Stepwise changes to an antibody against a zinc finger CGNR domain-containing protein

The target is a zinc finger CGNR domain-containing protein from Actinomycetes; the sequence used may be one domain of it.

Target sequence: MVTTPDEDVLLALLNTTPMVAGERTDVLADPARALAWLDRQSGAPGRDEDFEFLRATRDCLQQLISEGTGLAALAPALVGVSYRAAVGDNGITWELTLPTTRGVAARAVVAWDALERRSPGRIRPCENTAECSLFLIDHSKGNSARWCSMAGCGNRMKVRRHYERQRAAKCAD

Starting antibody, heavy and light variable domains, each numbered sequentially from 1: VH: EVQLQESGPSLVKPSQTLSLTCSVTGVSIKFGMWNWIRKFPGNKFEYMGYISLEYLENYNPSLKSRISFTRDTSKNQFYLKLNSVTTEDTATYYCAIGDGEIWGAGTTVTVSS VL: DVVMTQSPVSLPVSLGDQASISCRSSQSLLRKNGNNYLHWFLQKPGQSPKLLIYKASNRASGVPDRFSGSGSGTDFTFKISRVEAEDLGVYFCFQAFKKPFTFGGGTKLEIK

Structure prediction before any mutation:
């Protein structure tokens, strides 16, 4: 029920295309907003991240998680990624080595793979597909979370439920 | 059950900084859109802006030089800071979630010498 | 900024009357998905605002059928078919289409 720092980066990256008033936006398309987004990420590298590549990697991950296709398209994000073994105070440690301009993209891809291996099906798109393009990592015991967050679409759907029931009744008349 | 409650001073002197807290229960503030809105005397509302992890911060341009928002997820609170206040900042201040699905009770702030 | 013009400013009624409130925006609030990003709120005396109508015409959960919203683009209407004492307060429209989001000037519904 606790995300790792790299799972937080993965989720943050997936959520860089939020819907605003029915219009899909892209936080990473504007240079100033992209830098602000990067500065907020845990363990962020310097401000030399390749945002065009990061956007492409994000799009691939979004497609893979939503549709189950495009795994091979992640391969460019793994170029230059390696683990290095070292002896630490309490045994062997494995340190991830990342390319300098693609560190965030690589971290997201590696985090996605680790999450899917450890906890299959925990990362999913929000079920409110009509108005939301956000993703979630499900921390519930039953793997039953439906919404990007309770503060987001969870609360929204609770407040708006009357409309959907009323429209269905009118159509049946 | 989601509830929001504003707190802070009821009286602030001109040129000082207004600091308000919104305390949230029933949902984590880690995600979502967390808004500040104020109502002036005469029933005039002004949307002040929001803080959000996924949408970043957005401030009303009319306030951008004087306003900032922060949050503390461990306390489940988010904050308003408004610098260099004048009597024109006298209002009832509200916090709200999303597109106004749930609002706090409001806190009245008077700016007076 | 999108300017929201709301009329009337004050609407005196007798209980049981129909009430109608107009909201006009300086630009269209209609998205390609067919939704108008215009919401209606009520603030009763001493209370926080409550969402009544979202996306121009949809009643929020628990809102009575006597409340309705209509309109599209730049012209919107809010109606109460039979005013009850609990309906008194200030009604306002709110556009969530373009930042900064803006409110109408409000309509005070009050007893004649």
């Amino acid at each position: 029920m606790v995300t790792t720092p790299d799972e937080d980066v993965l989720l943050a990256l997936l959520n860089t295309t939020p819907m605003v008033a029915g219009e899909r936006t892209d936080v990473l398309a504007d240079p100033a907003r992209a830098l602000a987004w990067l500065d907020r990420q845990s363990g962020a590298p310097g401000r030399d991240e390749d945002f065009e590549f990061l956007r492409a990697t994000r799009d691939c991950l979004q497609q893979l998680i939503s549709e189950g296709t495009g795994l091979a398209a992640l391969a460019p994000a793994l170029v230059g990624v390696s683990y290095r073994a070292a002896v630490g105070d309490n045994g062997i440690t494995w340190e991830l080595t990342l390319p300098t301009t693609r560190g965030v993209a690589a971290r997201a891809v590696v985090a996605w793979d680790a999450l899917e291996r450890r906890s299959p099906g925990r990362i999913r798109p929000c079920e409110n597909t009509a108005e939301c393009s956000l993703f979630l990592i499900d921390h519930s015991k039953g793997n039953s979370a439906r919404w990007c967050s309770m503060a987001g679409c969870g609360n929204r759907m609770k407040v708006r439920r009357h409309y959907e029931r009323q429209r269905a009744a009118k159509c049946a008349d | 059950e989601v509830q929001l409650q504003e707190s802070g001073p009821s009286l602030v002197k001109p040129s000082q900084t207004l600091s308000l807290t919104c305390s949230v229960t029933g949902v984590s503030i880690k995600f979502g859109m967390w808004n500040w809105i104020r109502k002036f005397p005469g029933n005039k509302f002004e949307y002040m802006g929001y803080i959000s992890l996924e949408y970043l911060e957005n401030y009303n341009p009319s306030l951008k030089s004087r306003i900032s928002f922060t949050r503390d997820t461990s306390k489940n609170q988010f904050y308003l800071k408004l610098n260099s206040v004048t009597t024109e900042d006298t209002a009832t201040y509200y916090c709200a979630i999303g597109d106004g699905e749930i609002w706090g009770a409001g806190t009245t702030v008077t700016v007076s010498s | 900024d999108v300017v929201m013009t709301q009329s009337p400013v004050s609407l005196p009624v007798s209980l049981g009357d129909q009430a109608s409130i107009s909201c006009r925006s300086s630009q269209s609030l209609l998205r390609k998905n067919g939704n108008n990003y215009l919401h209606w709120f009520l603030q009763k005396p001493g209370q926080s605002p409550k969402l009544l109508i979202y996306k121009a015409s949809n009643r929020a959960s628990g809102v009575p059928d006597r409340f309705s919203g209509s309109g599209s683009g730049t012209d919107f209407t809010f109606k109460i078919s039979r005013v009850e004492a609990e309906d008194l307060g200030v009604y306002f429209c709110f556009q969530a289409f373009k930042k900064p989001f803006t409110f109408g000037g409000g309509t005070k519904l009050e007893i004649k």

Every structure, contact and binding outcome below was computed by a model, none was measured at the bench, and whether any of these antibodies really binds is unknown.

The first step made two changes, F31G in the heavy chain and K99L in the light chain. Heavy Phe31, in CDR-H1, lay against the target's Leu11 and Ser149. Light Lys99, in CDR-L3, was only marginally in contact with the target's Val20. If F31G + K99L is tested, it should come out ahead of the starting antibody, so the pair was carried forward as the reference. In the new model, heavy Gly31 sat at the fringe of the target's Ser149 and Ala151, and light Leu99 was still only near Val20. Elsewhere, heavy Lys30 lost its salt bridge to the target's Asp8, while heavy Glu101 gained one to the target's Arg156. That new charge pair may have helped, but the two changes came together and this step can't divide the credit.

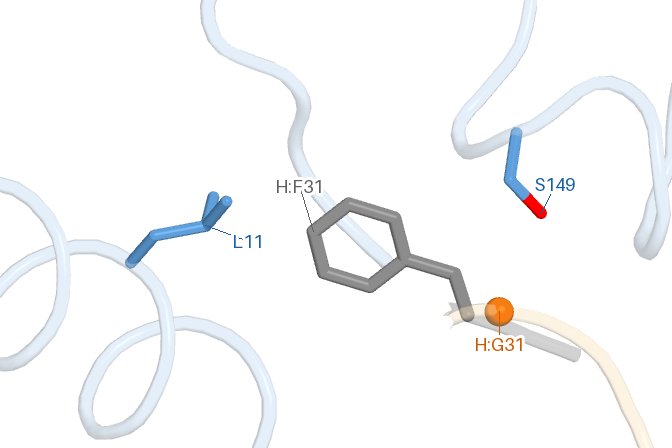
Close-up of heavy F31G with the target's Leu11 and Ser149; the old side chain is gray, the new one orange and the target's residues blue. Here and below, any dashes link polar atoms that lie close in one sampled model; the text follows the consensus of the predictions, so the two can differ.

The next step was S52L in the heavy chain. Ser52 is in CDR-H2, where its backbone hydrogen-bonded to the target's Arg40 while its small side chain added little. S52L binding outlook: likely positive, by the model's ranking, and it became the new reference. Leu52 now packed against the target's Pro18, and the whole pose shifted. Heavy Leu53 met the target's Leu134, heavy Glu54 formed a salt bridge with Arg40, and heavy Tyr55 moved from Pro18 and Val20 to the target's Trp37. The probable reason is that a greasy side chain suits a nonpolar proline better than a serine does, though the shift means the neighbors may have contributed too.

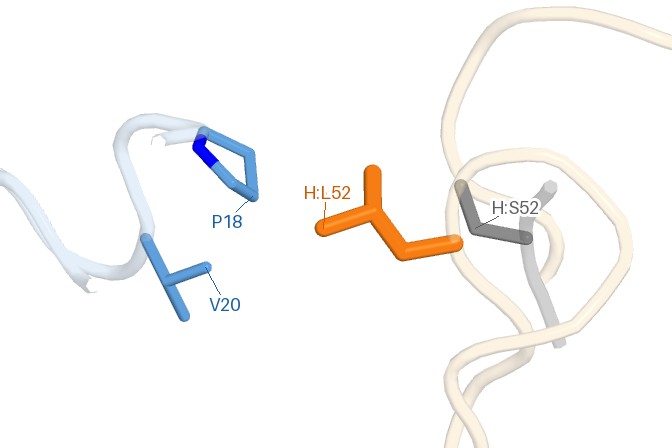
Close-up of heavy S52L with the target's Pro18 and Val20.

The same position was then changed again, with L52E in the heavy chain. The reference's Leu52 was the residue packed on the target's Pro18. If L52E is introduced, the predicted verdict for binding will be a large impairment, so the leucine stayed. Glu52 kept only a marginal contact with the target's Met19. Heavy Leu56 picked up the packing on Pro18, but light Tyr54 lost its hydrogen bond to the target's Arg160. A charged carboxylate is costly to place in nonpolar surroundings, which probably explains much of the drop.

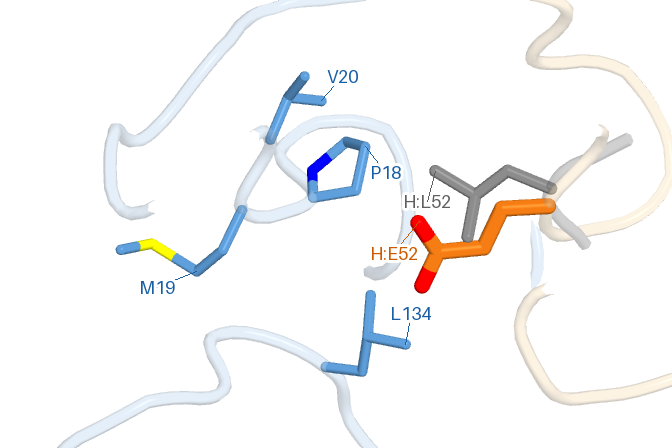
Close-up of heavy L52E with the target's Pro18, Met19, Val20 and Leu134.

Attention moved to the light chain with S61F. Ser61, in CDR-L2, packed against the target's Val159 and His162. If S61F is tested, it should come out about level with the reference, on the model's estimate, and it was not carried forward. Phe61 still packed on Val159 but no longer on His162, and light Tyr54 again lost its hydrogen bond to the target's Arg160. A likely reading is that any benefit from the larger nonpolar ring was offset by those losses.

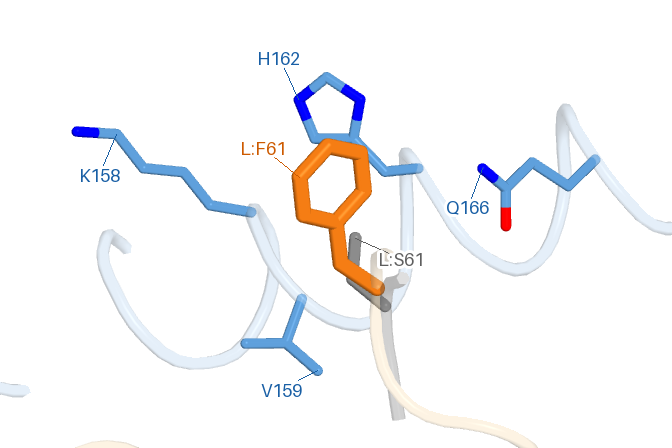
Close-up of light S61F with the target's Lys158, Val159, His162 and Gln166.

Back in CDR-H2, the next change was Y55P in the heavy chain. Tyr55 rested on the target's Trp37 and Arg40. Y55P binding outlook: likely negative, as modelled, so the tyrosine was kept. Oddly, Pro55 touched more of the target than Tyr55 had, reaching Val27 and Ala36 as well as Trp37 and Arg40. Heavy Gly32 also gained a backbone hydrogen bond to Ser149, and heavy Tyr50 began packing on Val20. The contact list therefore doesn't explain the loss. One inference is that proline gave up the aromatic ring, which is well suited to lying against a tryptophan and an arginine.

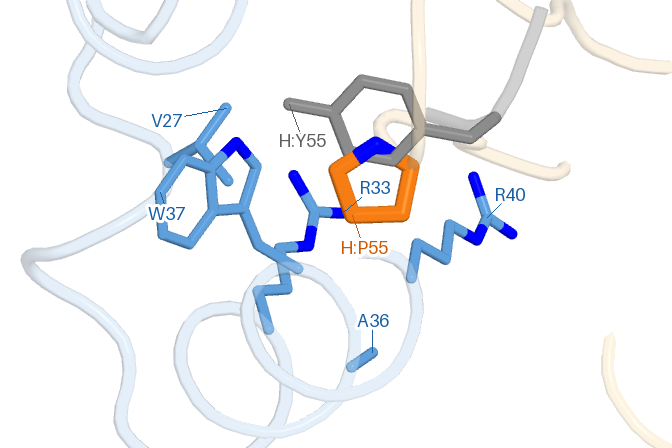
Close-up of heavy Y55P with the target's Val27, Arg33, Ala36, Trp37 and Arg40.

G32D in the heavy chain came next. Gly32 is in CDR-H1 and made only slight contact with the target's Ser149, Ala151 and Gly152. If G32D is introduced, the predicted verdict for binding will be impairment, and the glycine remained. Asp32 did make contacts of its own: it packed on Met150 and Ala151, and its side chain hydrogen-bonded to the backbone of Ala151. But the pose shifted, and heavy Val27 and heavy Trp34 both lost their packing on this part of the target. The new polar contact probably didn't repay the nonpolar contacts lost around it.

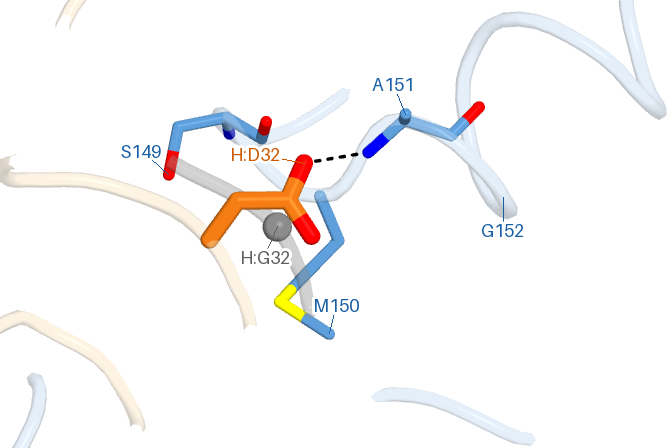
Close-up of heavy G32D with the target's Ser149, Met150, Ala151 and Gly152.

The following step paired another change at that glycine, G32K in the heavy chain, with A96F in the light chain. Heavy Gly32 had the same slight contacts as before, and light Ala96, in CDR-L3, was just within reach of the target's Ala21. If G32K + A96F is tested, it should come out far behind the reference, according to the model, so neither change was kept. Lys32 packed on Ser149 and its side chain hydrogen-bonded to that residue's backbone, while Phe96 packed on Ala21. The pose shifted, and heavy Val27 and heavy Trp34 lost the same packing as with Asp32. Those losses are a plausible cause, but the share owed to each change is unknown.

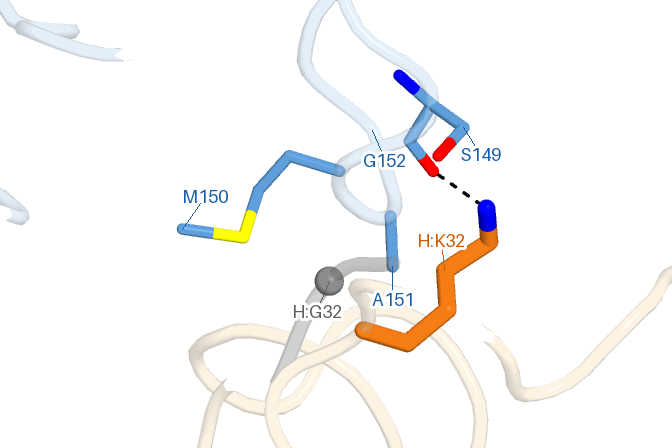
Close-up of heavy G32K with the target's Ser149, Met150, Ala151 and Gly152.

The step after that was G31F in the heavy chain, which put back the starting antibody's phenylalanine on its own. The reference's Gly31 made only glancing contact with the target's Ser149 and Ala151. G31F binding outlook: likely negative, in the model's view, and the glycine stayed. Phe31 packed on Ser149, and heavy Tyr50 packed on Val20, yet the ranking fell. A large nonpolar ring probably gains little from a small polar serine. This also suggests that the glycine was useful in the first step, although light Leu99 was never tested alone.

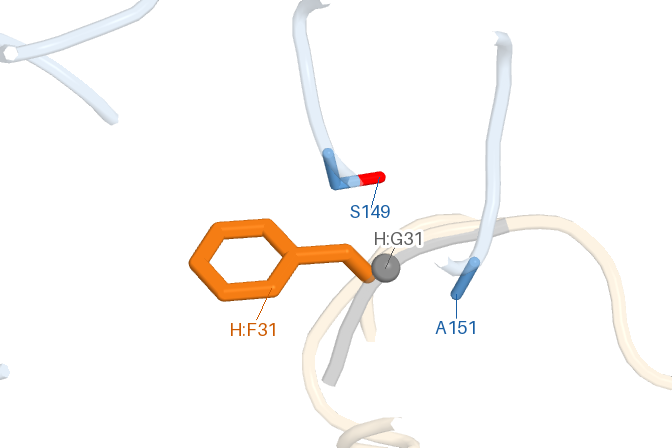
Close-up of heavy G31F with the target's Ser149 and Ala151.

D99Y in the heavy chain followed. Asp99, in CDR-H3, held a salt bridge to the target's Arg156. If D99Y is introduced, the predicted verdict for binding will be improvement, and this became the new reference. Tyr99 packed on the target's Ala21 and Arg156, and its side chain hydrogen-bonded to the backbone of Ala21. Heavy Glu101 took up a salt bridge with Arg156, heavy Tyr50 packed on Val20, and light Lys55 packed on the target's Glu131. Heavy Ile97 lost its contact with Ala151. The likely advantage is that tyrosine supplied both a ring and a polar group while the arginine still had an acidic partner.

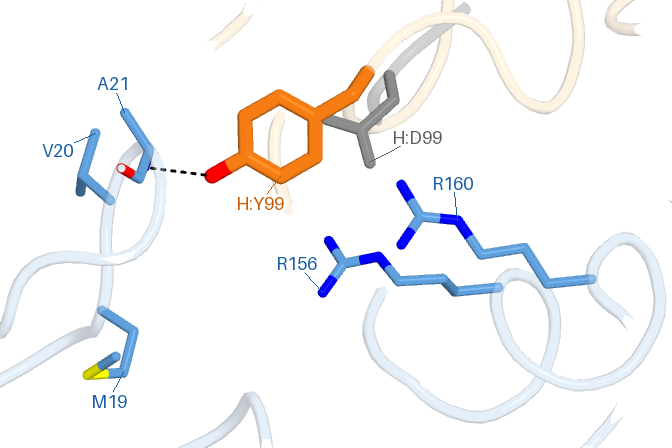
Close-up of heavy D99Y with the target's Met19, Val20, Ala21, Arg156 and Arg160.

Heavy position 55 came up again with Y55W. Tyr55 was packed on the target's Trp37 and Arg40, as before. If Y55W is tested, it should come out about level with the reference, going by the computed ranking, and the tyrosine was retained. Trp55 covered Val27 and Ala36 in addition to Trp37 and Arg40. That is the same set of residues Pro55 had touched, with a better predicted result, which fits the idea that an aromatic side chain matters here more than the number of neighbors.

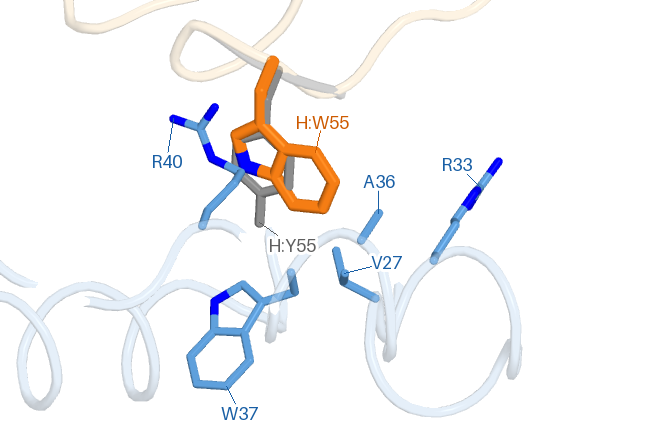
Close-up of heavy Y55W with the target's Val27, Arg33, Ala36, Trp37 and Arg40.

Next came two changes in CDR-H1, S28G + G32L, both in the heavy chain. Ser28 sat at the edge of the target's Ala151, and Gly32 made its usual light contact with Ser149, Ala151 and Gly152. S28G + G32L binding outlook: strongly negative, as predicted, and neither was carried forward. The model could not settle on a reliable way of docking this variant, so there are no new contacts to describe. Leucine's bulk at position 32 may be part of the problem, but the contacts can't show it, and the two changes were not separated.

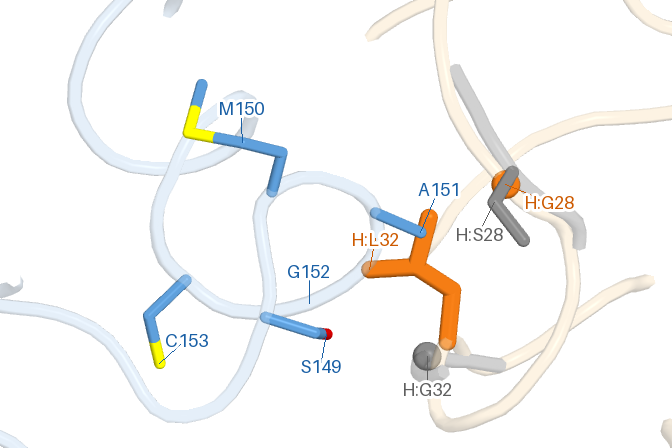
Close-up of heavy G32L and S28G, with the variant laid onto the earlier design's pose, and the target's Ser149, Met150, Ala151, Gly152 and Cys153.

The next change was G98M in the heavy chain. Gly98, in CDR-H3 beside the new Tyr99, only grazed the target's Arg156. If G98M is introduced, the predicted verdict for binding will be roughly no change, and the glycine was kept. Met98 packed on the target's Gly152 and Arg156, and heavy Ile97 regained its contact with Ala151. Extra contact didn't bring a better ranking, and nothing in the contacts says why. Perhaps a nonpolar side chain simply gains little beside a charged arginine.

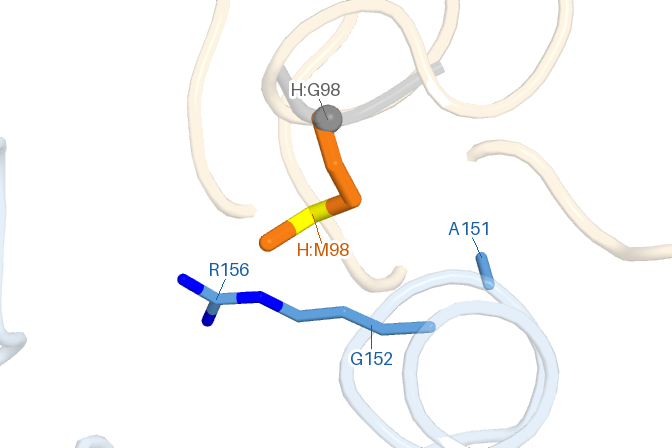
Close-up of heavy G98M with the target's Ala151, Gly152 and Arg156.

Y50D in the heavy chain was tried next. Tyr50, in CDR-H2, packed on the target's Val20. If Y50D is tested, it should come out far behind the reference, by the model's reckoning, so the tyrosine stayed. No dependable pose emerged, and the new contacts are therefore unknown. The likely reason is that a small, negatively charged aspartate cannot replace an aromatic ring against a nonpolar valine.

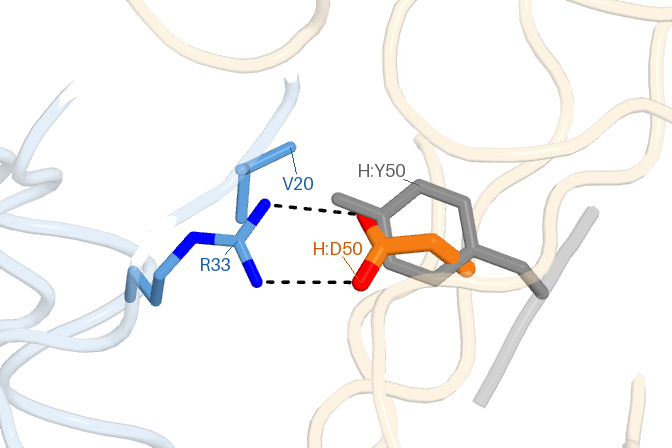
Close-up of heavy Y50D with the target's Val20 and Arg33.

Then came two light-chain changes, S61Y + F97H. Ser61 packed on the target's Val159 and shared a backbone-to-backbone hydrogen bond with it, while Phe97, in CDR-L3, was only just touching Ala21. S61Y + F97H binding outlook: strongly negative, on prediction, and both were dropped. Tyr61 kept the packing and the backbone hydrogen bond, and His97 stayed at the edge of Ala21. The contacts look essentially unchanged, so they don't explain the fall. S61F alone had been about level in an earlier reference, which hints that bulk at 61 is not the whole story, but the pair leaves the cause open.

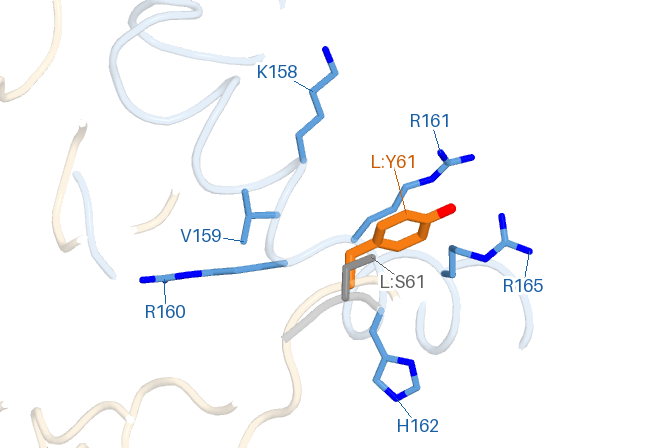
Close-up of light S61Y with the target's Lys158, Val159, Arg160, Arg161, His162 and Arg165.

The neighboring light-chain position was changed by A60F. Ala60, in CDR-L2, was barely in range of the target's Val159. If A60F is introduced, the predicted verdict for binding will be impairment, and the alanine was kept. Phe60 packed on Val159, heavy Leu53 packed on Pro18, and heavy Asn58 gained a hydrogen bond to the target's Arg33. Against that, light Lys55 lost its packing on Glu131. The bulkier ring may have disturbed that neighbor, though the gains and losses don't clearly add up to the result.

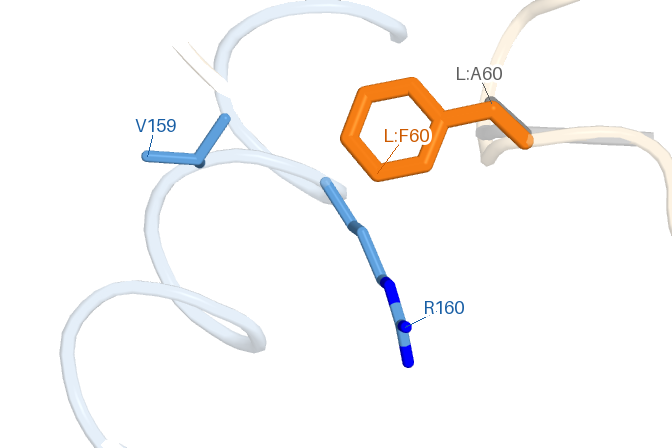
Close-up of light A60F, with the old binder laid onto the new pose, and the target's Val159 and Arg160.

Heavy position 99 was revisited with Y99I. Tyr99 was packed on the target's Ala21 and Arg156 and hydrogen-bonded to the backbone of Ala21. If Y99I is tested, it should come out far behind the reference, as computed, and the tyrosine stayed. Ile99 held no lasting contact with the target. Heavy Ile97 did pack on Ala151 and Asn155, and heavy Asn58 hydrogen-bonded to Arg33, without making up the difference. Isoleucine is nonpolar but has neither a ring nor a hydroxyl, so it probably could not replace what tyrosine did.

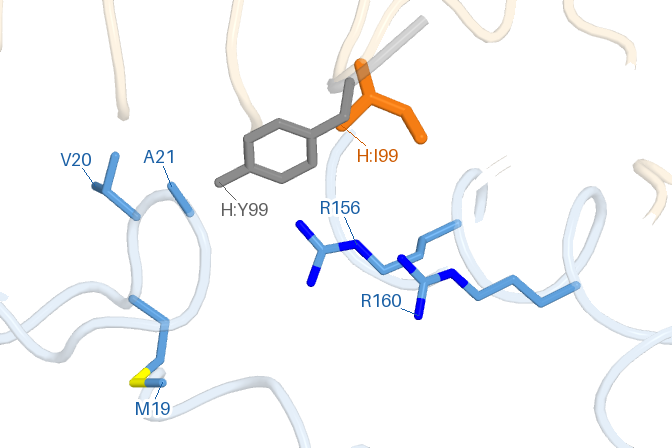
Close-up of heavy Y99I with the target's Met19, Val20, Ala21, Arg156 and Arg160.

The next change was E57K in the heavy chain. Glu57, in CDR-H2, made a hydrogen bond from its backbone to the target's Arg33. E57K binding outlook: strongly negative, again as a prediction, and the glutamate was retained. Lys57 had no stable contact with the target. Heavy Leu53 gained packing on Pro18, but heavy Tyr99 and light Tyr37 both lost theirs on Ala21. The likely cause is charge: lysine brings a positive group towards a region that already holds the target's Arg33 and Arg40.

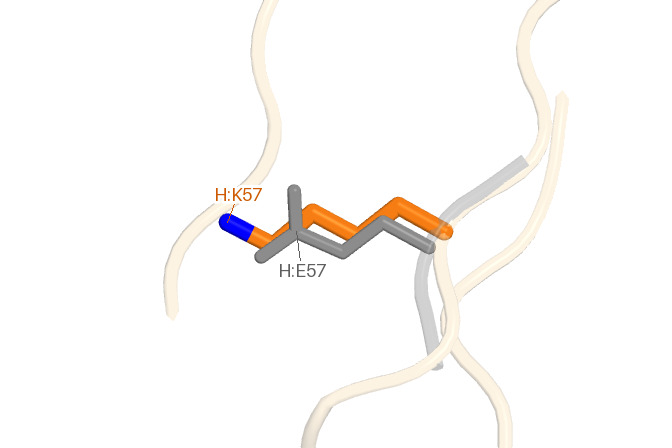
Close-up of heavy E57K, with no target residue close enough to be drawn.

The best design overall was the reference set by D99Y. It carries F31G, S52L and D99Y in the heavy chain and K99L in the light chain, and it is predicted to bind far better than the starting antibody. The model's confidence in its interface is only moderate.

Final antibody, heavy and light variable domains: VH: EVQLQESGPSLVKPSQTLSLTCSVTGVSIKGGMWNWIRKFPGNKFEYMGYILLEYLENYNPSLKSRISFTRDTSKNQFYLKLNSVTTEDTATYYCAIGYGEIWGAGTTVTVSS VL: DVVMTQSPVSLPVSLGDQASISCRSSQSLLRKNGNNYLHWFLQKPGQSPKLLIYKASNRASGVPDRFSGSGSGTDFTFKISRVEAEDLGVYFCFQAFKLPFTFGGGTKLEIK

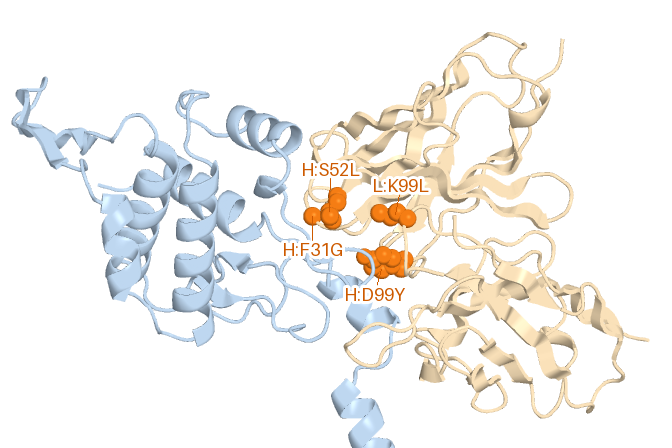
The whole final complex, with the target pale blue, the binder pale orange and the side chains that differ from the start shown as orange spheres.

Taken together, the predictions favor a binder that sets nonpolar and aromatic side chains against the target's nonpolar patches and acidic ones near its arginines. In CDR-H2, heavy 52 wants a nonpolar residue: leucine ranked above both serine and glutamate. Heavy 50 should keep its tyrosine over Val20, and aspartate is to be avoided. Heavy 55 wants an aromatic ring beside Trp37 and Arg40, with tyrosine and tryptophan about equal and proline worse. Heavy 57 should stay glutamate, not lysine, this close to Arg33 and Arg40.

In CDR-H3, tyrosine at heavy 99 is favored over aspartate and far over isoleucine. Heavy Glu101 pairs with Arg156 and Arg160 in the final model, which makes it sensible to keep, although it was never varied. In CDR-H1, glycine is favored over phenylalanine at 31 and over aspartate at 32. Lysine and leucine at 32 also went with large losses, but each came with a second change.

On the light chain, the models pair Arg31 with the target's Glu23 and Lys55 with its Glu131. Those positive charges look worth keeping, though neither was tested. Alanine is favored over phenylalanine at light 60, and serine and phenylalanine were about level at 61. The effect of leucine at light 99 remains unresolved. The broader caution is that added contact is not enough: several changes touched more of the target and still ranked level or worse.